# Side-chain changes in a minibinder for a DUF4410 protein

The target is a DUF4410 domain-containing protein from Maricaulis.

Target sequence: MLRLMTKTFSLAAAAALSLSAGAALAAEPVSIAPIQIGDALAARADEIGEREFDRLKEILRSDLERELAGHLGENGSVLHVTIIDADPNRPTMAALAARPGLSMESFGIGGASLAAELVSSSGATLQTYSYAWRSHTISNAAYASTWSDARRTFNRFAAEIGDSIDTGIADGS

Starting binder sequence: DDDDFFTDDEMDYLDDFKEIVETYKKYQASKDPEEKKKIARPVKYMIKQLLKAIKNNKKLNRLFRKQFSKILADLQ

Backbone model:
């Protein structure tokens, strides 16, 4: 009896917080935390080069800032973003320096794997996002830059998050 | 008229060209023949790859082909 009322009170408090958070979230600004490099990508630092990680973070942050421009602000929700892994379409400068036998025409299927979590100012997880994409064909790689497919993946991911936030925080849009 | 505007894909090429210029400056500043050789090799490869990748892009070729062909020649 008392344990049931205690559970009901806890559930009612959580439901009340969710209702209040929902209304506040519709008006609450979003900030983007420093983008993180996931363990799988970090383990490839010798292959890819740590300079490239900063480049990838800058590209993804720029895409997110563009897609979230109307929502950006301090003291609200925080978007935590991780680049889980990324594959270049061409060897990086670091890879070319480390492997003298690497072909000048070395093309690859590129892309990225990404995750994010939107956390309210009260610490509640509002939404999670994940997206992974890799090119389906190598034949277009002749026009690729180092990160062409990863950049395409980042663009799609940022647009999905922007659409989610534009339609009022995870109402299934 | 709209040629000064870069697409997202073109911006990625600009980043690659910037890295080449920065690395070439390290090559020019080095006084160690073995270090210069190690720097030059990846720079030559990347220039060749990128000049091929942009060969049908009139804007990028107009902006960069002459400069990077001169760098490539200096590295030979």
């Amino acid at each position: 009896m008392l344990r049931l009322m205690t559970k009901t009170f806890s559930l009612a408090a959580a439901a009340a917080l969710s209702l209040s958070a929902g209304a506040a979230l519709a008006a609450e600004p979003v900030s983007i935390a420093p983008i993180q490099i996931g363990d799988a990508l970090a383990a490839r630092a010798d292959e890819i080069g740590e300079r490239e990680f900063d480049r990838l973070k800058e590209i993804l942050r720029s895409d997110l800032e563009r897609e979230l421009a109307g929502h950006l602000g301090e003291n609200g929700s925080v978007l935590h973003v991780t680049i889980i892994d990324a594959d270049p379409n061409r060897p990086t400068m670091a890879a070319l320096a480390a492997r003298p036998g690497l072909s000048m025409e070395s093309f690859g299927i590129g892309g990225a794997s990404l995750a994010a979590e939107l956390v309210s100012s009260s610490g509640a997880t509002l939404q999670t996002y994940s997206y992974a994409w890799r090119s389906h064909t190598i034949s277009n790689a002749a026009y690729a830059s180092t990160w062409s497919d990863a950049r395409r993946t980042f663009n799609r991911f940022a647009a999905e998050i922007g659409d989610s936030i534009d339609t009022g925080i995870a109402d299934g849009s | 008229d709209d040629d000064d505007f870069f697409t997202d894909d073109e911006m990625d090429y600009l980043d690659d060209f910037k890295e080449i210029v920065e690395t070439y400056k390290k090559y020019q500043a080095s006084k160690d023949p073995e270090e210069k050789k190690k720097i030059a090799r990846p720079v030559k490869y990347m220039i060749k790859q990128l000049l091929k990748a942009i060969k049908n892009n009139k804007k990028l070729n107009r902006l960069f082909r002459k400069q990077f062909s001169k760098i490539l020649a200096d590295l030979q």

All structures here are computed, so every effect on binding is a prediction rather than a measurement.

## Y45F

Y45, in the binder's second helix, rests against target L96 and M104. Changing it to phenylalanine removes its hydroxyl group.

Predicted affinity is essentially unchanged, and the starting design remains the parent sequence, on which the next variant is built. The hydroxyl seems dispensable, although the modeled complex is too uncertain to show what F45 touches.

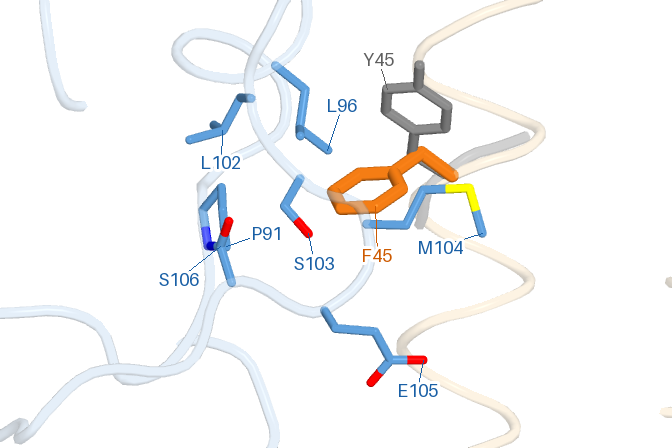
Y45F overlaid on the parent pose, with the old side chain gray, the new one orange and target residues, including L96 and M104, blue. Each close-up shows one of several predicted models, with close polar atoms joined by dashes; the discussion ignores those that don't recur across predictions.

## E19D

In the binder's first helix, E19 lies against target R51 and M93, forms a salt bridge with R55 and sits near the like-charged E52. Aspartate keeps the charge on a shorter side chain.

The score is about level, and E19 stays. D19 pairs with target R51 and R55 but remains near E52, while binder positions 19 and 43 lose contact with target M93. The gains and losses may cancel.

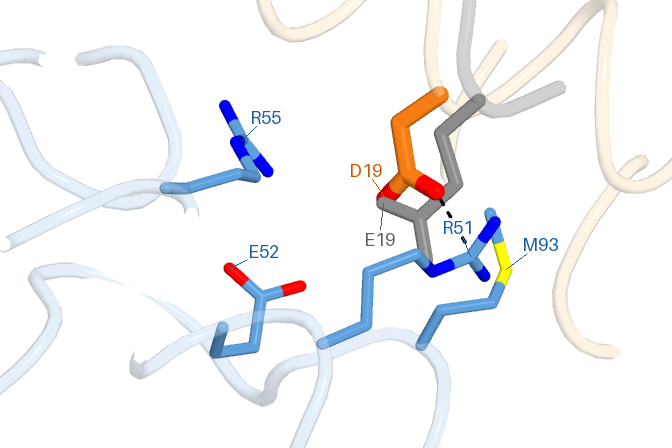
E19D beside target R51, E52, R55 and M93.

## D12Q and V43E

Binder D12, in helix 1, forms salt bridges with target R55 and R151 and hydrogen bonds with S145 and the W147 backbone. Binder V43, in helix 2, touches target M93. This variant neutralizes the first position and charges the second.

Predicted binding is weaker, and neither change is kept. The new side chains cannot be placed reliably. Losing an acid between two arginines could be costly, as could putting one beside methionine, but the effects are not separated.

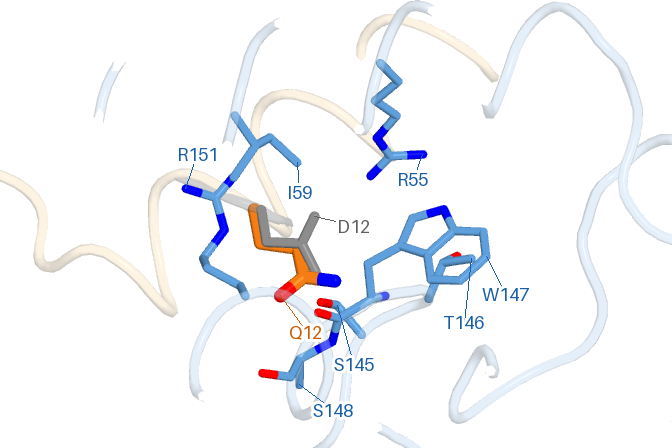
D12Q overlaid on the parent pose near target R55, S145, W147 and R151.

## Y13H, I20M and P42F

In binder helix 1, Y13 contacts target A144 and S145 and hydrogen-bonds to the Y143 backbone, while I20 only grazes target M93. Binder P42, in helix 2, nestles against target M93, L96 and A97.

Together the changes leave predicted affinity about the same, so the parent sequence stands. The binder shifts: H13 touches target S145, F42 touches target A97, and M20 has no lasting partner. Binder D9 gains a hydrogen bond to target S145, perhaps offsetting losses such as the bond from binder R41 to target P100.

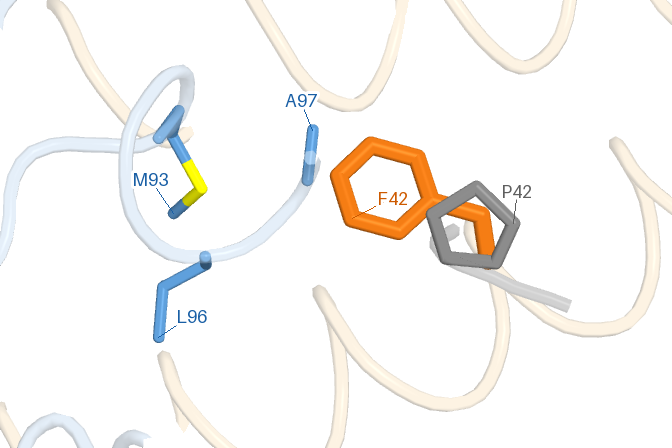
P42F near target M93, L96 and A97, with the parent binder overlaid on the new pose.

## I20K

This change puts a positive charge in binder helix 1, where I20 makes glancing contact with target M93.

The variant is inferior by the score and is set aside. Its placement is uncertain, so contacts offer no explanation. Since methionine is tolerated in the preceding combination, the position may prefer a nonpolar side chain.

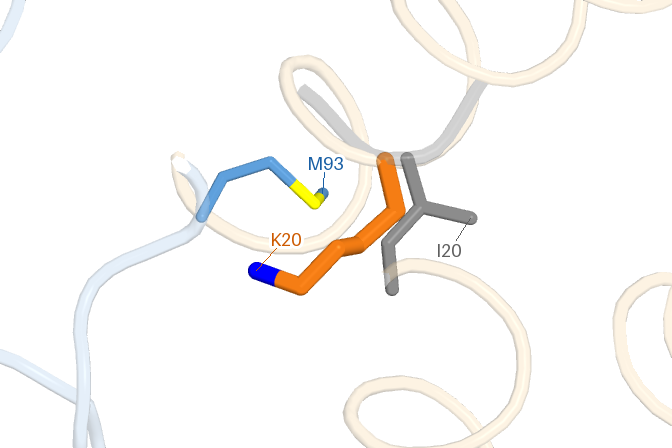
I20K overlaid on the parent pose beside target M93.

## D8Q

Binder D8, early in helix 1, makes a backbone hydrogen bond with target R151 and lies near the acidic D63. Glutamine removes its negative charge.

Little happens to predicted affinity, and D8 stays. No dependable pose emerges, but the result suggests that repulsion from target D63 is not a major burden.

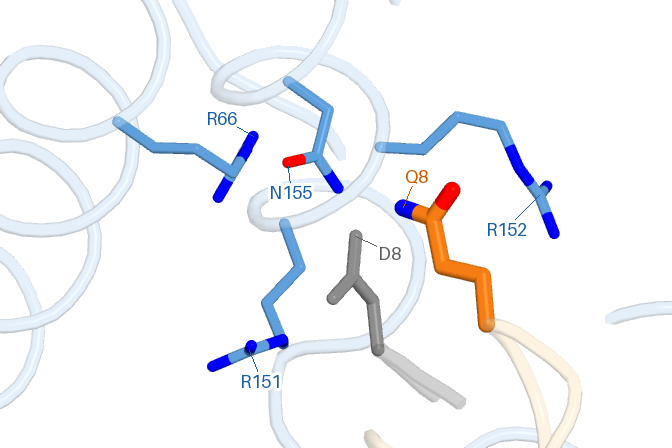
D8Q with target R66, R151, R152 and N155.

## E19Y and N56Y

Binder E19 contacts target R51 and M93 and pairs with R55, close to the negative E52. Binder N56, in a loop, just brushes target Y143. Both become tyrosine.

Predicted affinity increases greatly, and this variant becomes the parent sequence. Y19 lies against target R51 and M93, and Y56 against target Y143. The binder shifts, gaining a hydrogen bond from its D9 to target S145 and losing the salt bridge from its D15 to target R151. Broader aromatic contact and less repulsion from target E52 are plausible causes, though neither change can be credited alone.

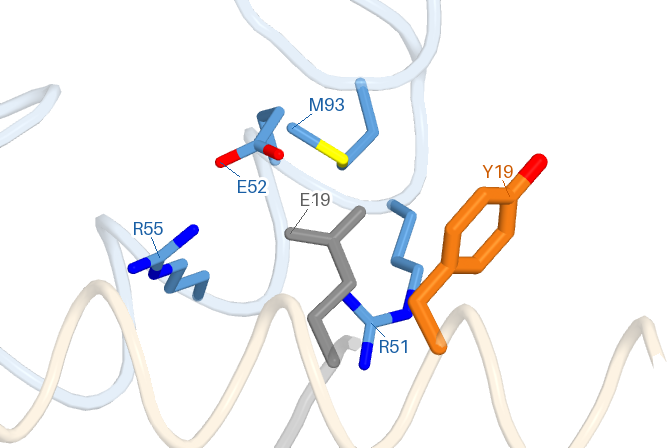
E19Y among target R51, E52, R55 and M93.

## Y19E, Q49I and Y56M

This variant replaces binder Y19, which touches target R51 and M93, and Y56, which touches target Y143. It also changes binder Q49 in helix 2, which contacts target L96 and hydrogen-bonds to S103 and the M104 backbone.

Predicted binding is much weaker, and the parent sequence is retained. In a shifted pose, E19 again pairs with target R55 near E52, I49 touches target R90, and M56 makes no persistent contact. Removing both rings probably undoes their joint benefit, and the isoleucine side chain cannot make glutamine's hydrogen bonds.

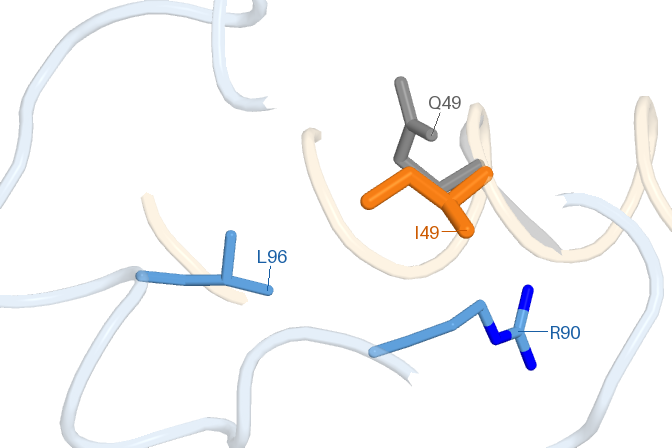
Q49I near target R90 and L96, with the parent binder overlaid on the new pose.

## D16L

Binder D16, in helix 1, forms a salt bridge with target R55, touches M93 and lies near E52. Leucine offers a nonpolar side chain instead.

Predicted affinity decreases sharply, so D16 stays. Although leucine's contacts are unresolved, the salt bridge appears to be worth more than any relief from the neighboring acid.

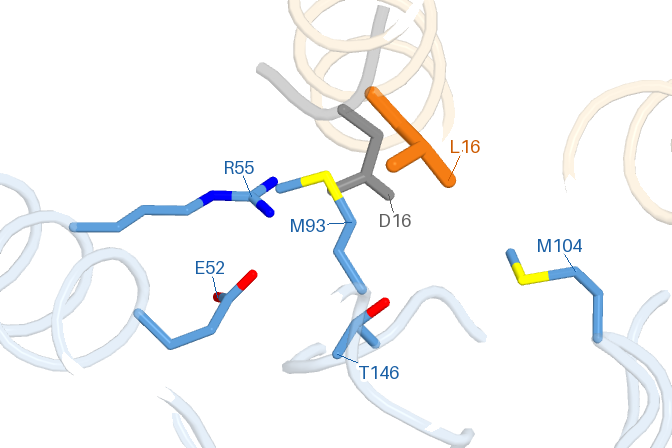
D16L with target E52, R55, M93 and T146.

## D8P, D15E and D16L

Three acids in binder helix 1 change together. In the parent sequence, D8 forms a salt bridge with target R151, D15 with target R51 and R55, and D16 with target R55.

By the score this variant is far inferior, and it is dropped. It yields no trustworthy pose. D16L alone produces a large loss, so little can be inferred about the other two changes.

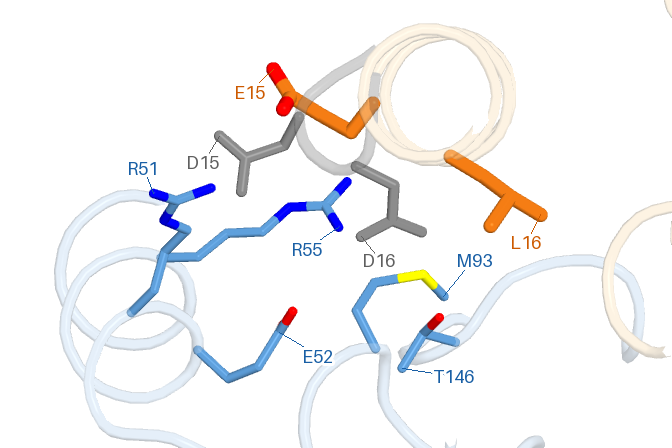
D16L and D15E near target R51, E52 and R55.

## D8E, Q49W and F68L

Binder D8 pairs with target R151, and binder Q49 contacts target L96, S103 and M104. F68, in binder helix 3, has no consistent contact with the target.

The variant is superior by the score, and all three changes enter the parent sequence. E8 hydrogen-bonds to target N155 despite the nearby D63, W49 lies against target R90 and M104, and L68 remains out of contact. As the pose shifts, binder T23 meets target M93, and binder R41 bonds to the target backbone at L96 and P100. Tryptophan's broad ring may suit the arginine and methionine, but its contribution is not isolated.

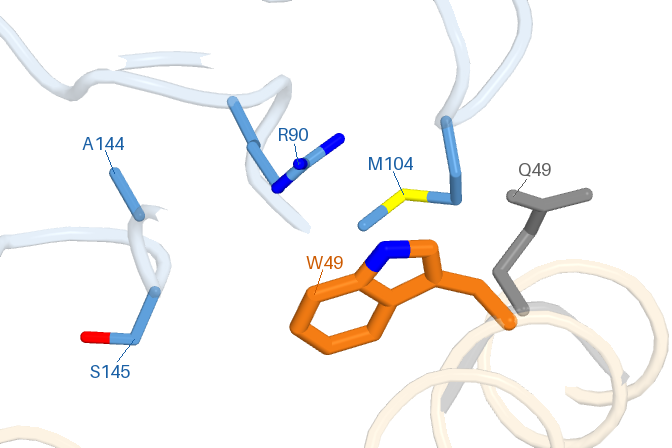
Q49W near target R90 and M104, with the parent binder overlaid on the new pose.

## R41Q and P42H

These binder residues are neighbors in helix 2. R41 hydrogen-bonds to the backbone of target L96 and P100, while P42 fits against target M93, L96 and A97.

Predicted binding becomes far weaker, and both changes are discarded. The geometry is uncertain. Glutamine may be too short to reach the backbone carbonyls, or histidine may be too polar for the hydrophobic patch.

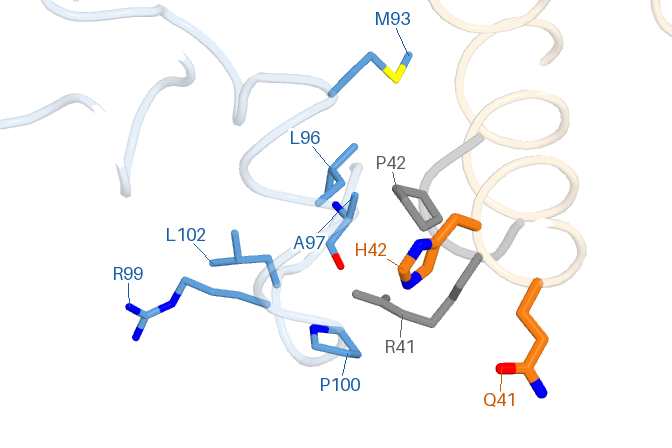
R41Q and P42H beside target M93, L96, A97 and P100.

## D16H and R41Y

Rings replace two charged binder residues: D16, the partner of target R55, and R41, which reaches the target backbone at L96 and P100.

A large decrease in predicted affinity leaves the parent sequence in place. Neither ring can be located with confidence. The result agrees with D16L in suggesting a need for an acid at position 16, though R41Y may also contribute.

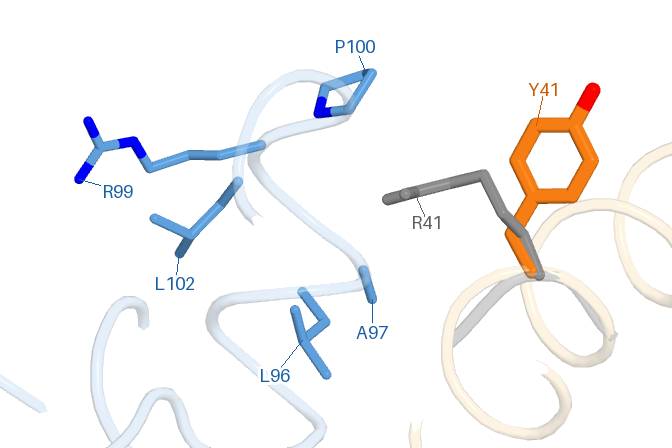
R41Y overlaid on the parent pose near target L96, R99 and P100.

## P42A

Here binder P42 changes alone, trading the ring that contacts target M93, L96 and A97 for a methyl group.

The variant is far inferior by the score, and proline stays. A42 reaches only target A97. Binder T23 also loses target M93, and binder R41 loses its bond to target L96. Alanine is probably too small for this patch. Phenylalanine likewise touches only A97 yet is tolerated in an earlier combination, so bulk or the surrounding sequence may matter as well as the contacts.

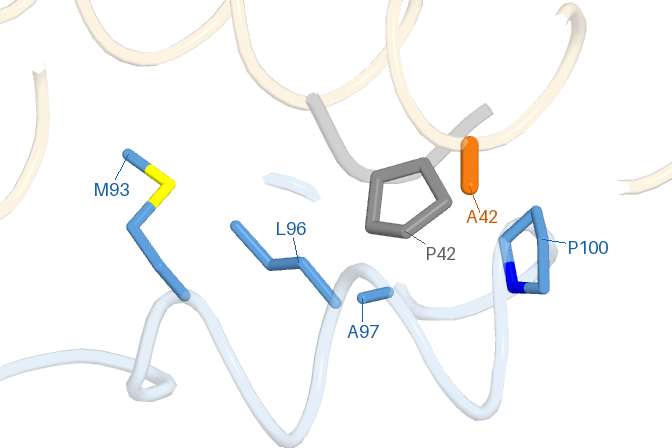
P42A with target M93, L96, A97 and P100.

## T23D

Binder T23, in helix 1, touches target M93. Aspartate introduces a negative charge there.

Predicted binding is stronger, and the change is kept. D23 forms a salt bridge with target R51, which binder D15 gives up. Binder Y19 leaves target M93 for R55 and the R51 backbone, and binder D16 gains a hydrogen bond to target T146. The benefit probably comes from the new charge pair together with these adjustments.

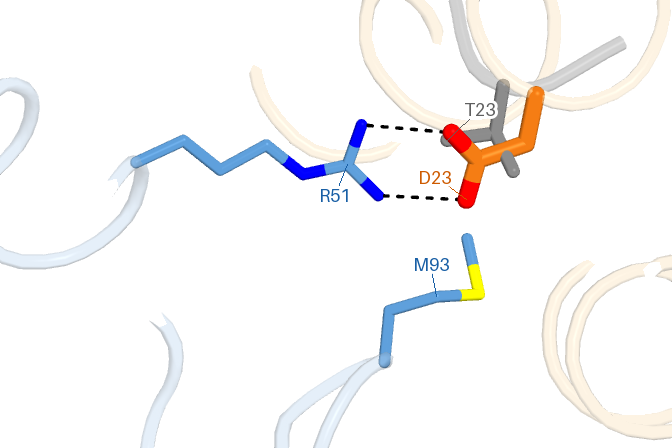
T23D beside target R51 and M93.

## The resulting design

The best design carries D8E, E19Y, T23D, Q49W, N56Y and F68L. It is far superior to the starting design by the score, and its interface is modeled with confidence.

Final binder sequence: DDDDFFTEDEMDYLDDFKYIVEDYKKYQASKDPEEKKKIARPVKYMIKWLLKAIKYNKKLNRLFRKQLSKILADLQ

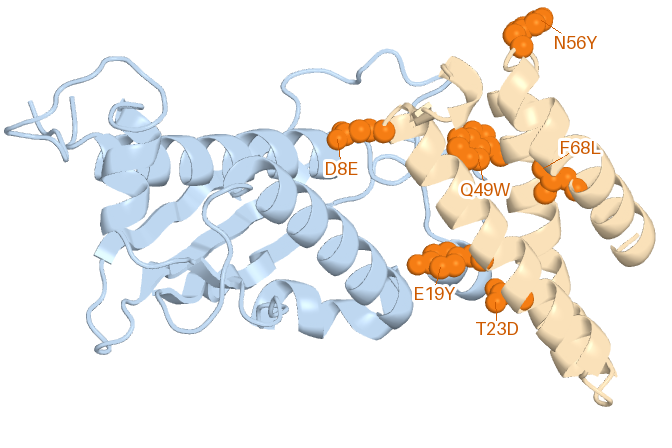
The final complex, with the target pale blue, the binder pale orange and side chains that differ from the start as orange spheres.

## What this target wants from a binder

The predictions favor an acidic first helix facing the target's arginines. Binder D12, D15 and D16 pair with target R55, with D12 and D15 also reaching R151, while binder E22 and D23 pair with target R51. Tyrosines at binder positions 19 and 56 are favored as a pair, the first placing an uncharged ring beside target E52.

On helix 2, the modeled interface is largely nonpolar. Binder P42, V43, Y45 and M46 cover target M93, L96, A97 and M104. Binder W49, favored as part of a combination, spans target R90 and M104, and the long R41 side chain donates hydrogen bonds to the target backbone.

The clearest changes to avoid in the binder are leucine in place of the acid at 16, lysine at 20 and alanine at 42. The predictions also favor keeping D12, R41 and V43, although that evidence comes only from combined changes.